The starting design is an antibody Fv, the paired variable domains of a heavy chain (HC) and a light chain (LC), directed at a polyketide synthase sequence from the Rhizobium/Agrobacterium group. The structures and binding effects described here all come from computation, and none has been measured.

Target: MSDVQTKFSYAEAKTWLVEKFAYKLSVPASEIDVNKIFTDFGLDSTETLVLAGEMEQWLGFELPPTAMWYHPTIEKLANYLVEAKDLFEKGEL

Starting design: VH: QVQLVQSGAEVKKPGASVKVSCKASGYTFIDYDMVWVRQAPGQGLEWMGDLLPDYGIAFYSENFKGRVTMTRDTSTSTVYMELSSLRSEDTAVYYCARDVSPDTPFSHWGQGTLVTVSS VL: DIQMTQSPSSLSASVGDRVTITCQASQDIRKYLSWYQQKPGKAPKLLIYYAKNLKDGVPSRFSGSGSGQDYTLTISSLQPEDFATYYCLQHYSITHTFGQGTKLEIK

The predicted pose of the binder on its target:
């Protein structure tokens, strides 16, 4: 219910992703390159699935399974999450 | 308005390669994927792969077993599809299309490029 | 890969008829299905995206429905210009898959 009424911005999505990657990699957030392709960060497939699940829990809705493939950097994914939220609210995600 | 203009028809011999271009205009080139789809004479549509032009990352159909390479030139807003080790069954019309996943997949199409592989 | 089975392969109908074309996916594709119209010698044209949304400029006689594995394109009152081959496409997975096509003949 709250996820349908929740608004967030690109900046909030980007910050959430930066903090999640920093945590998973055990580095300061300032070391996270938002333009780096996800496969170059060195997360294994299990860590990637966990991140995707945490992201969907934070959003309150499911994403297309291809989302991180088609939006393969933090910057691109954050932009997409704003669009995805709008589409979800319209019943189009 | 979105336009995708493809290079002209090609005639090739078996074993050769072909490189088809697709020039995009009317939108921000790096923001949208470009897909390649082919259609053999009298047959249906076959997806070949997607190119993400911002990073030059491509995803290919396994049906081509590494014979396809997709590249781009961001300075000319052009995507290229190269198919190597051509066979007679590669005779087809090759289309580029803009993919606005997940919303409007393959929303705009090029005019098609006929590639004929003589056997 | 996700297989898309399109039915029928071909069909003949009269102007004014209601026509339905179906696509069945080998697994749930969560409405990530689109419909295309292709006339001879032309590139395909997007009609319907996300199973039910009509692309701008497409006549309202076209509609899409379905969920899960089963999807339908409907033409409510067939017109002469609807003679074409129709394709569905799933884009739920990285590997995109077209149905084999339905050739619609008028008269």
């Amino acid at each position: 219910m709250s996820d349908v009424q929740t608004k967030f911005s690109y900046a909030e999505a980007k910050t959430w992703l930066v903090e999640k990657f920093a945590y998973k990699l055990s580095v300061p957030a300032s070391e996270i390159d938002v333009n780096k392709i996800f496969t170059d960060f060195g997360l294994d497939s299990t860590e990637t699935l966990v991140l995707a699940g945490e992201m969907e829990q934070w959003l309150g809705f499911e994403l297309p399974p291809t989302a991180m493939w088609y939006h393969p950097t933090i910057e691109k994914l954050a932009n997409y999450l704003v669009e995805a939220k709008d589409l979800f609210e319209k019943g189009e995600l | 308005q979105v336009q995708l203009v493809q290079s002209g028809a090609e005639v090739k011999k078996p074993g050769a390669s072909v490189k088809v271009s697709c020039k995009a205009s009317g939108y921000t080139f790096i923001d949208y994927d470009m897909v390649w789809v082919r259609q053999a004479p009298g047959q249906g549509l076959e997806w070949m792969g997607d190119l993400l032009p911002d990073y030059g990352i491509a995803f290919y159909s396994e049906n081509f077993k590494g014979r396809v390479t997709m590249t781009r030139d961001t300075s000319t807003s052009t995507v290229y599809m190269e198919l190597s080790s051509l066979r007679s069954e590669d005779t087809a019309v090759y289309y580029c299309a803009r993919d606005v996943s997940p919303d409007t997949p393959f929303s705009h199409w090029g005019q098609g490029t006929l590639v004929t592989v003589s056997s | 890969d996700i297989q898309m089975t399109q039915s029928p392969s071909s069909l003949s109908a009269s102007v004014g008829d209601r026509v339905t074309i179906t696509c069945q996916a080998s697994q749930d594709i969560r409405k990530y299905l689109s419909w295309y119209q292709q006339k001879p010698g032309k590139a395909p044209k997007l009609l319907i995206y996300y199973a039910k949304n009509l692309k701008d400029g497409v006549p309202s006689r076209f509609s899409g429905s379905g969920s899960g594995q089963d999807y339908t394109l409907t033409i409510s009152s067939l017109q002469p210009e609807d003679f074409a081959t129709y394709y569905c496409l799933q884009h739920y997975s990285i590997t995109h898959t077209f149905g084999q096509g339905t050739k619609l003949e008028i008269k």

Numbering runs sequentially along each chain. Binder residues carry HC or LC, and unprefixed residues belong to the target.

The HC's second binding loop, CDR-H2, lies against I37, W69, Y70, P72 and T73 and forms a salt bridge with K76, while CDR-H3 reaches Y70 and Y80. The LC covers the stretch from E62 to T66, meets W69 and Y70, and rests on the target's tail at E92 and L93. Each new design is compared with the working design, the best one so far.

## Design 1: LC position 92

Problem: LC Y92 packs against P65. What does LC Y92G do?

Solution: The edit is predicted to be very harmful, and no reliable bound structure emerges. Aromatic rings stack well on proline, so removing the side chain probably takes away an important support. Glycine may also loosen the loop.

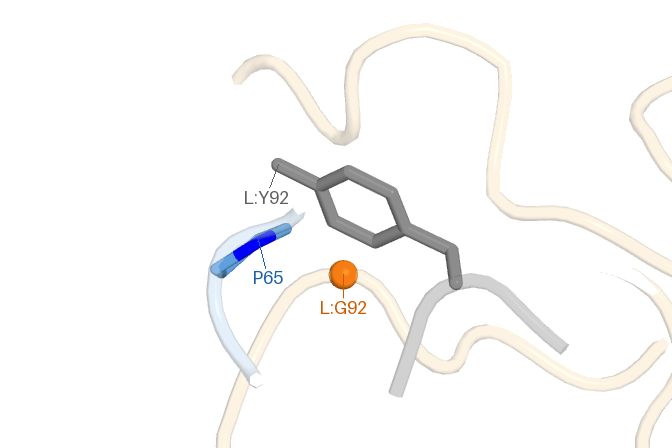
LC Y92G beside P65, with the old side chain in gray, the new residue in orange and the target in blue. The close-ups each come from a single predicted structure, whose polar contacts are dashed; the text counts only contacts that most of the models share.

## Design 2: LC position 32

Problem: LC Y32 lies against P64 and L93. How does LC Y32D fare?

Solution: It ranks far lower, and its placement on the target is uncertain. A short, charged side chain that prefers water is likely a poor substitute for a ring covering two nonpolar residues.

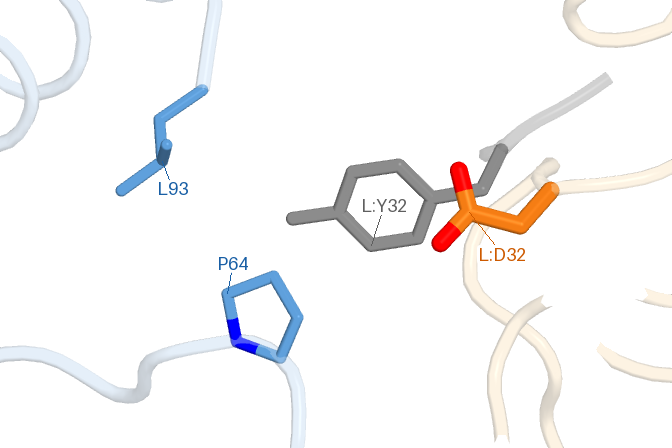
LC Y32D with target P64 and L93.

## Design 3: LC positions 32 and 94

Problem: LC Y32 covers P64 and L93, and LC I94 sits against T66, W69 and Y70. What follows from LC Y32V with LC I94Y?

Solution: A much weaker binder is expected, with no dependable pose. Valine may be too short at one site, or tyrosine too bulky at the other; the pair cannot tell us which.

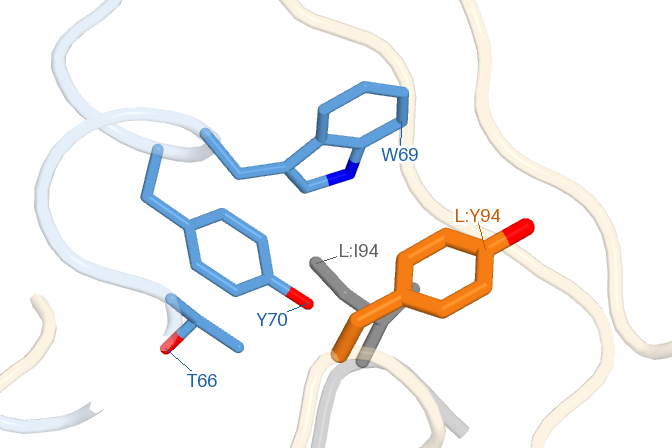
LC I94Y with target T66, W69 and Y70.

## Design 4: HC position 33

Problem: HC D33 only grazes Y70. Does HC D33N make a difference?

Solution: The edit is predicted to be helpful and enters the working design. Asparagine touches Y70 just as lightly, so contacts do not explain the gain. Perhaps a neutral amide is easier to shield from water at the interface than a charged carboxylate.

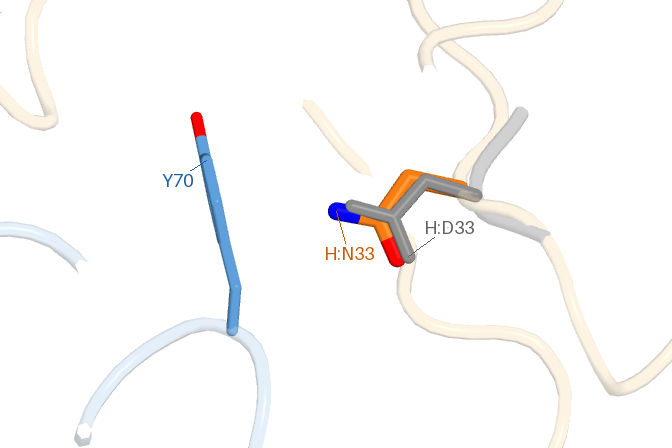
HC D33N beside target Y70.

## Design 5: LC positions 30 and 92

Problem: LC R30 forms a salt bridge with E62 and a hydrogen bond to the L63 backbone, while LC Y92 rests on P65. What about LC R30S with LC Y92R?

Solution: This pair scores far below the working design and cannot be placed with confidence. Serine lacks arginine's reach and charge, and the ring over P65 is gone. Either loss could be responsible.

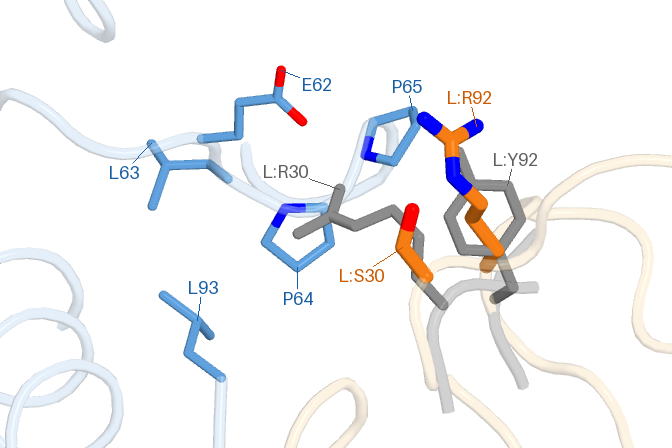
LC R30S and LC Y92R with target E62, L63, P64, P65 and L93.

## Design 6: Edits in three loops

Problem: HC D54 pairs with K76, HC P102 now just brushes Y80 and L87, and LC R30 holds E62 and L63. How do HC D54E, HC P102I and LC R30Q combine?

Solution: The set is computed to be unfavorable. HC E54 keeps the salt bridge, and HC I102 packs against Y80, A84 and L87. LC Q30 hydrogen bonds to E62 but gives up the charge pairing and the backbone bond. That may outweigh the new packing, though other contacts slip too, including HC I57 on I37.

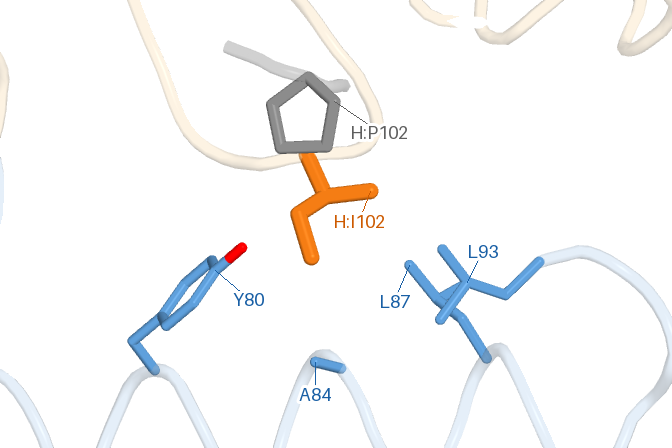
HC P102I with target Y80, A84, L87 and L93.

## Design 7: Both CDR3 loops

Problem: HC D103 sits near the like-charged E83, LC Y92 meets P65, and LC I94 touches T66, W69 and Y70. What comes of HC D103Y, LC Y92F and LC I94V?

Solution: The design ranks lower. HC Y103 hydrogen bonds to Y80 and packs against Y80, A84, L87 and L93, and LC F92 stays on P65. The shorter LC V94 loses Y70, a possible cost, but no edit can be singled out.

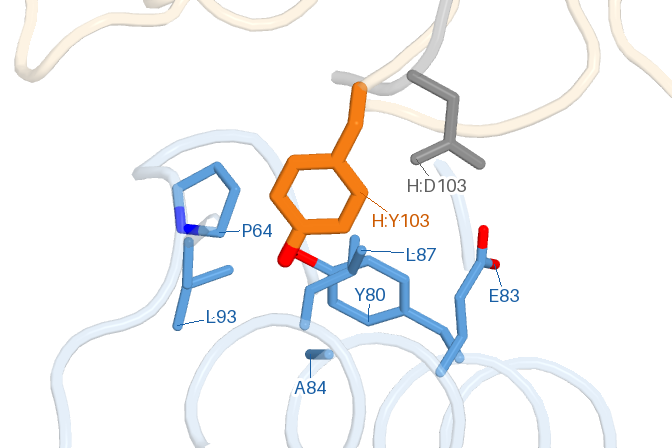
HC D103Y with target P64, Y80, E83, A84, L87 and L93.

## Design 8: LC position 94

Problem: LC I94 nestles against T66, W69 and Y70. What happens with its isomer, in LC I94L?

Solution: The swap is predicted to be harmless but brings no gain, so isoleucine stays. Leucine keeps T66 and W69 and lets go of Y70. HC L52 and HC F59 also leave Y70, while HC L52 and HC I57 pick up W69. The nonpolar packing seems to redistribute at little cost.

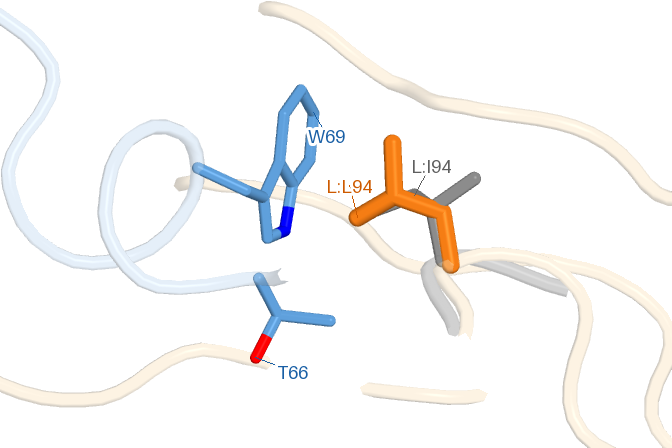
LC I94L with target T66 and W69, the old binder overlaid on the new pose.

## Design 9: LC positions 30 and 53

Problem: LC R30 engages E62 and the L63 backbone, and LC N53 lightly touches E92. What is the effect of LC R30T with LC N53G?

Solution: Predicted binding is much weaker, and no trustworthy pose results. Every design replacing LC R30 has lost ground, which suggests its long, positive side chain matters, although each also carried other edits.

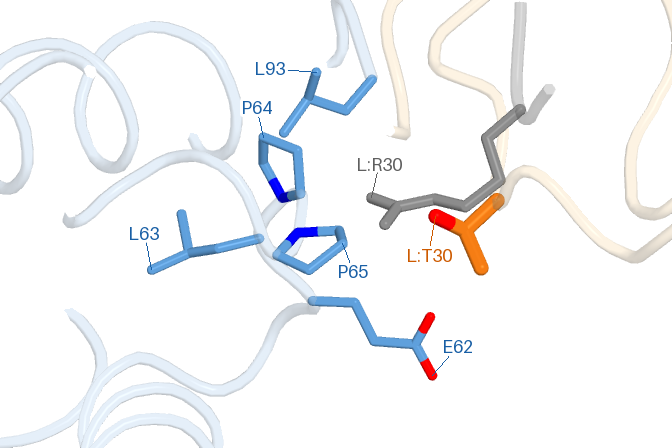
LC R30T with target E62, L63, P64, P65 and L93.

## Design 10: HC positions 55 and 106, LC position 93

Problem: HC Y55 lies across I37, P72, T73 and K76. HC F106 has no lasting target contact, and LC S93 skims T66. How do HC Y55F, HC F106L and LC S93T fare?

Solution: The trio scores above the working design, and all three are carried forward. Each keeps its predecessor's contacts, or lack of them. Elsewhere HC P102 settles against L87, HC D103 comes near E92, and LC H96 loses its hydrogen bond to Y70. These shifts offer no clear explanation, and the credit stays with the set.

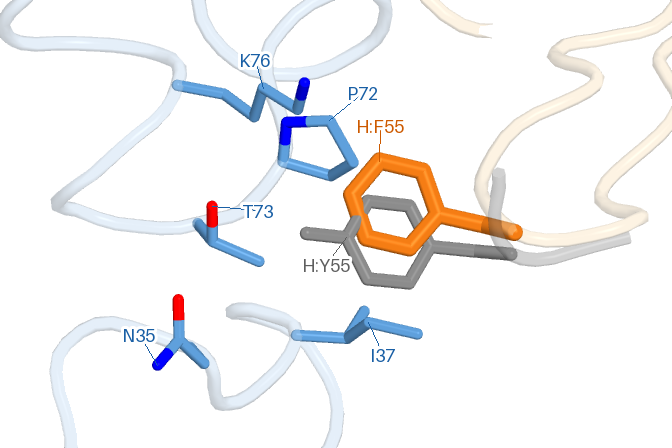
HC Y55F with target N35, I37, P72, T73 and K76.

## Design 11: Position 50 in each chain

Problem: HC D50 hydrogen bonds to Y70 and packs against it. LC Y50 covers E92 and L93 and bonds to the L93 backbone. What do HC D50R and LC Y50R do?

Solution: This design is expected to be a weaker binder. The pose shifts: HC R50 touches Y70 without the hydrogen bond, which HC D99 now supplies, and LC R50 hardly reaches L93. HC L52 and HC F59 leave Y70. The long, charged side chains probably disrupt close packing.

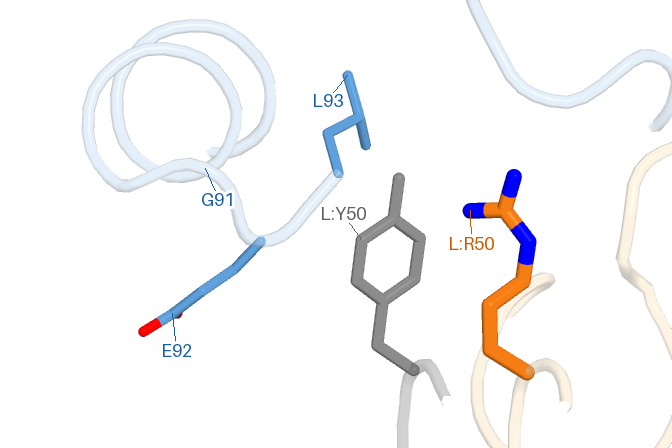
LC Y50R with target G91, E92 and L93.

## Design 12: LC positions 53 and 96

Problem: LC N53 now packs against E92, and LC H96 makes slight contact with Y70. Do LC N53K and LC H96K change things?

Solution: The design ranks about level, and neither edit is kept. LC K53 adds a salt bridge to E92, and LC K96 a hydrogen bond to Y70. Such bonds replace existing ones to water, which may leave little net benefit.

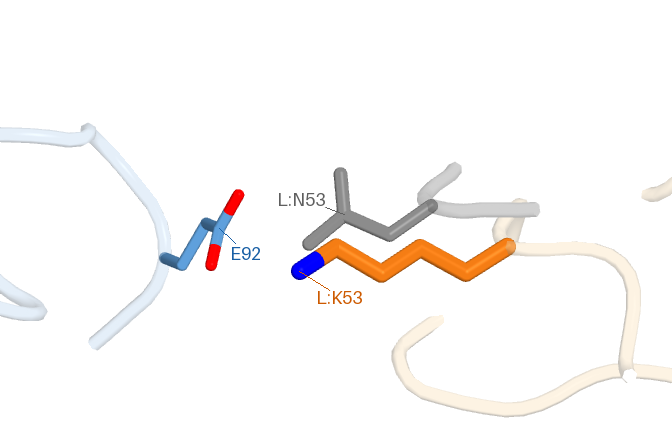
LC N53K beside target E92.

## Design 13: Three leucines

Problem: HC F55 spans I37, P72, T73 and K76, HC F59 meets W69 and Y70, and LC Y50 holds E92 and L93. What results from HC F55L, HC F59L and LC Y50L?

Solution: The combination is computed to be strongly unfavorable. HC L55 retains only I37 and P72, HC L59 only W69, and LC L50 only its packing on L93. New LC hydrogen bonds to the tail's backbone do not compensate. Leucine is nonpolar too, but apparently cannot match a ring's breadth at one or more of these sites.

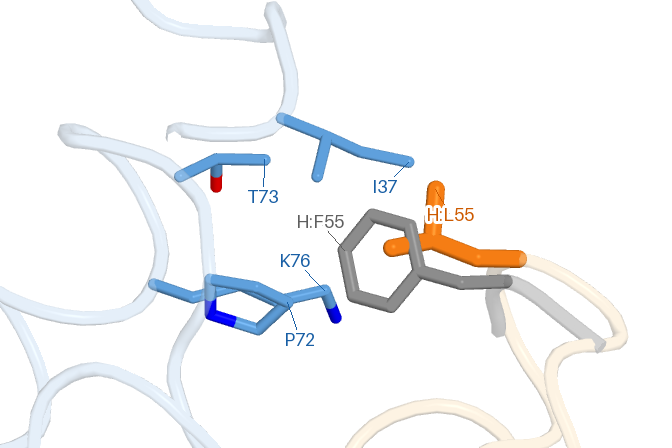
HC F55L with target I37, P72, T73 and K76.

## Design 14: HC positions 102 and 103

Problem: HC P102 packs against Y80, E83 and L87, while HC D103 lies near the similarly negative E92. How does HC P102I with HC D103Y rank?

Solution: It ranks higher and becomes the working design. HC I102 fits among P64, T66, Y70, H71 and Y80. HC Y103 hydrogen bonds to Y80 and packs against Y80, L87 and L93, although LC Y50 loses E92 and its backbone bond. Fuller packing and less charge repulsion probably account for the gain. Both edits appeared earlier in lower-ranking designs, so a combination's result need not describe its parts.

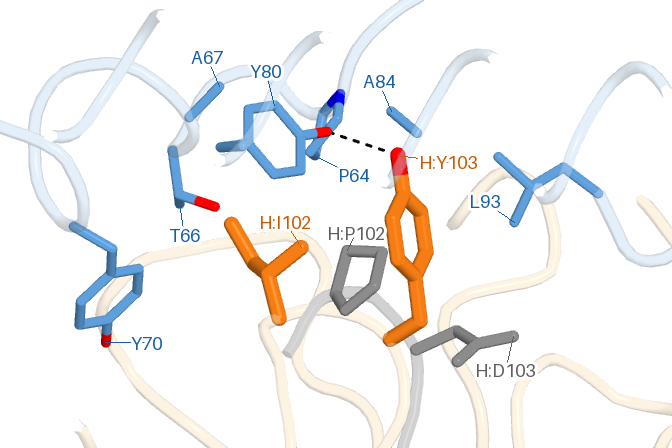
HC P102I and HC D103Y with target P64, T66, A67, Y70, Y80, A84 and L93.

## Design 15: HC positions 52 and 103

Problem: HC L52 sits on Y70 and P72, and HC Y103 engages Y80, L87 and L93. What follows from HC L52F with HC Y103M?

Solution: The pair is predicted to be very harmful. HC M103 keeps only L93 and loses the bond to Y80. HC F52 trades P72 for W69, while HC D50 and HC F59 come away from Y70. Crowding around Y70 and thinner coverage of Y80 are both plausible causes.

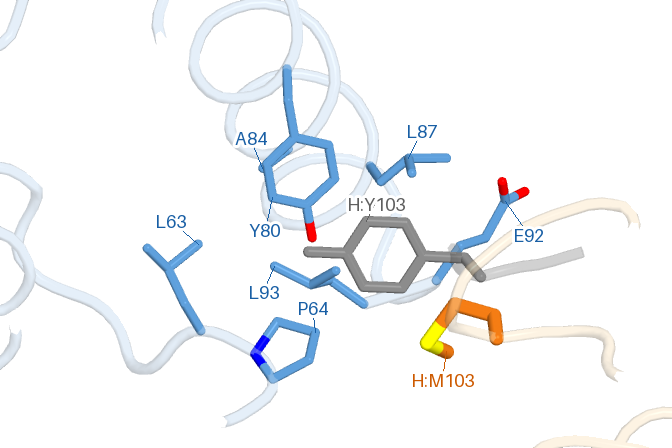
HC Y103M with target L63, P64, Y80, A84, L87, E92 and L93.

## Design 16: HC position 55, LC positions 94 and 96

Problem: HC F55 covers I37, P72, T73 and K76, LC I94 contacts T66, W69 and Y70, and LC H96 grazes Y70. What about HC F55Y, LC I94V and LC H96K?

Solution: The set scores below the working design, despite new hydrogen bonds from HC Y55 to T73 and from LC K96 to Y70. LC V94 again misses Y70. Leucine also missed it without a penalty, so valine's smaller bulk is the better suspect, though the other edits may contribute.

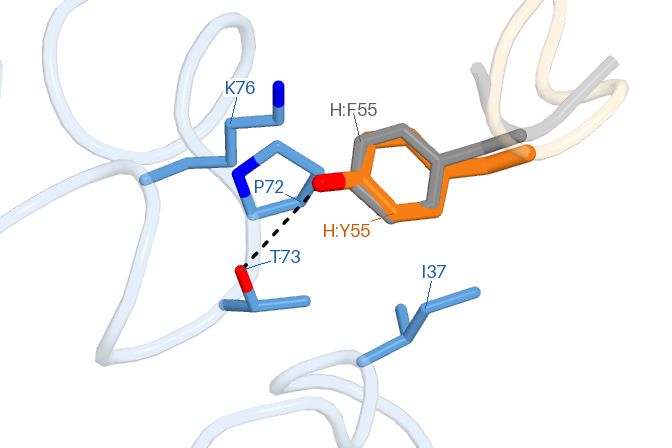
HC F55Y with target I37, P72, T73 and K76.

## Design 17: HC position 105

Problem: HC P105 has no stable contact with the target. Does HC P105E matter?

Solution: The edit is computed to be roughly neutral and is not retained. Glutamate also stays clear of the target, but HC I102 moves from P64, T66 and Y70 toward E83, A84 and L87. The loop seems to have two comparable ways to pack.

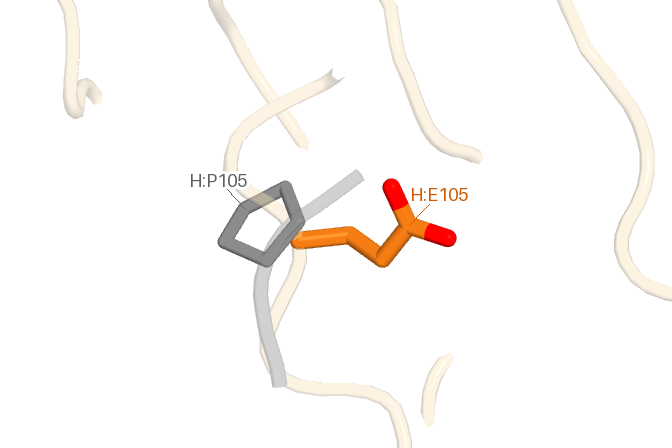
HC P105E, with no target residue near enough to be drawn.

## The resulting binder

Design 14 is the best overall, ranking far above the start with a confidently predicted interface. It carries HC D33N, HC Y55F, HC P102I, HC D103Y, HC F106L and LC S93T.

Final design: VH: QVQLVQSGAEVKKPGASVKVSCKASGYTFIDYNMVWVRQAPGQGLEWMGDLLPDFGIAFYSENFKGRVTMTRDTSTSTVYMELSSLRSEDTAVYYCARDVSIYTPLSHWGQGTLVTVSS VL: DIQMTQSPSSLSASVGDRVTITCQASQDIRKYLSWYQQKPGKAPKLLIYYAKNLKDGVPSRFSGSGSGQDYTLTISSLQPEDFATYYCLQHYTITHTFGQGTKLEIK

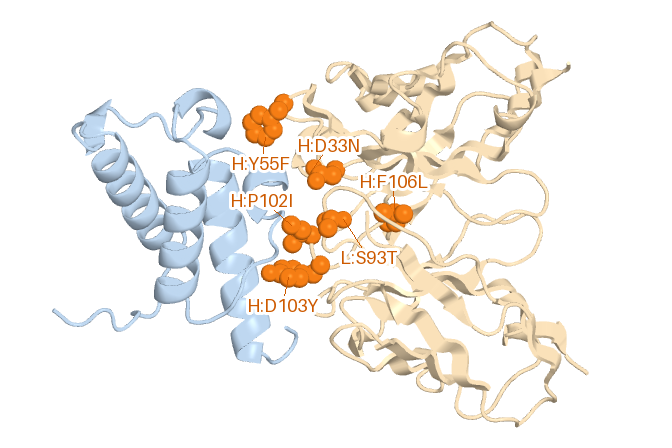
The final complex, with the target in pale blue, the binder in pale orange and side chains that differ from the start as orange spheres.

## What this target wants

The predictions favor close nonpolar packing around W69 and Y70, supplied by HC L52, the ring of HC F59, and isoleucine or leucine at LC 94. HC D50 adds a hydrogen bond to Y70, and neutral asparagine is preferred to aspartate at HC 33. In CDR-H3, they favor HC I102 together with HC Y103, covering Y80 and its nonpolar neighbors.

Rings are favored at LC 32 against P64, LC 92 against P65, LC 50 against L93, and HC 55 across I37 and P72. Flanking charge pairs complete the interface: LC R30 with E62, and an acidic HC 54 with K76.

The predictions argue against trading those rings for small or charged residues and, on the evidence of combined edits, against shortening LC R30, enlarging HC L52, or placing valine or tyrosine at LC 94. Extra hydrogen bonds and salt bridges are not enough in themselves to raise predicted affinity.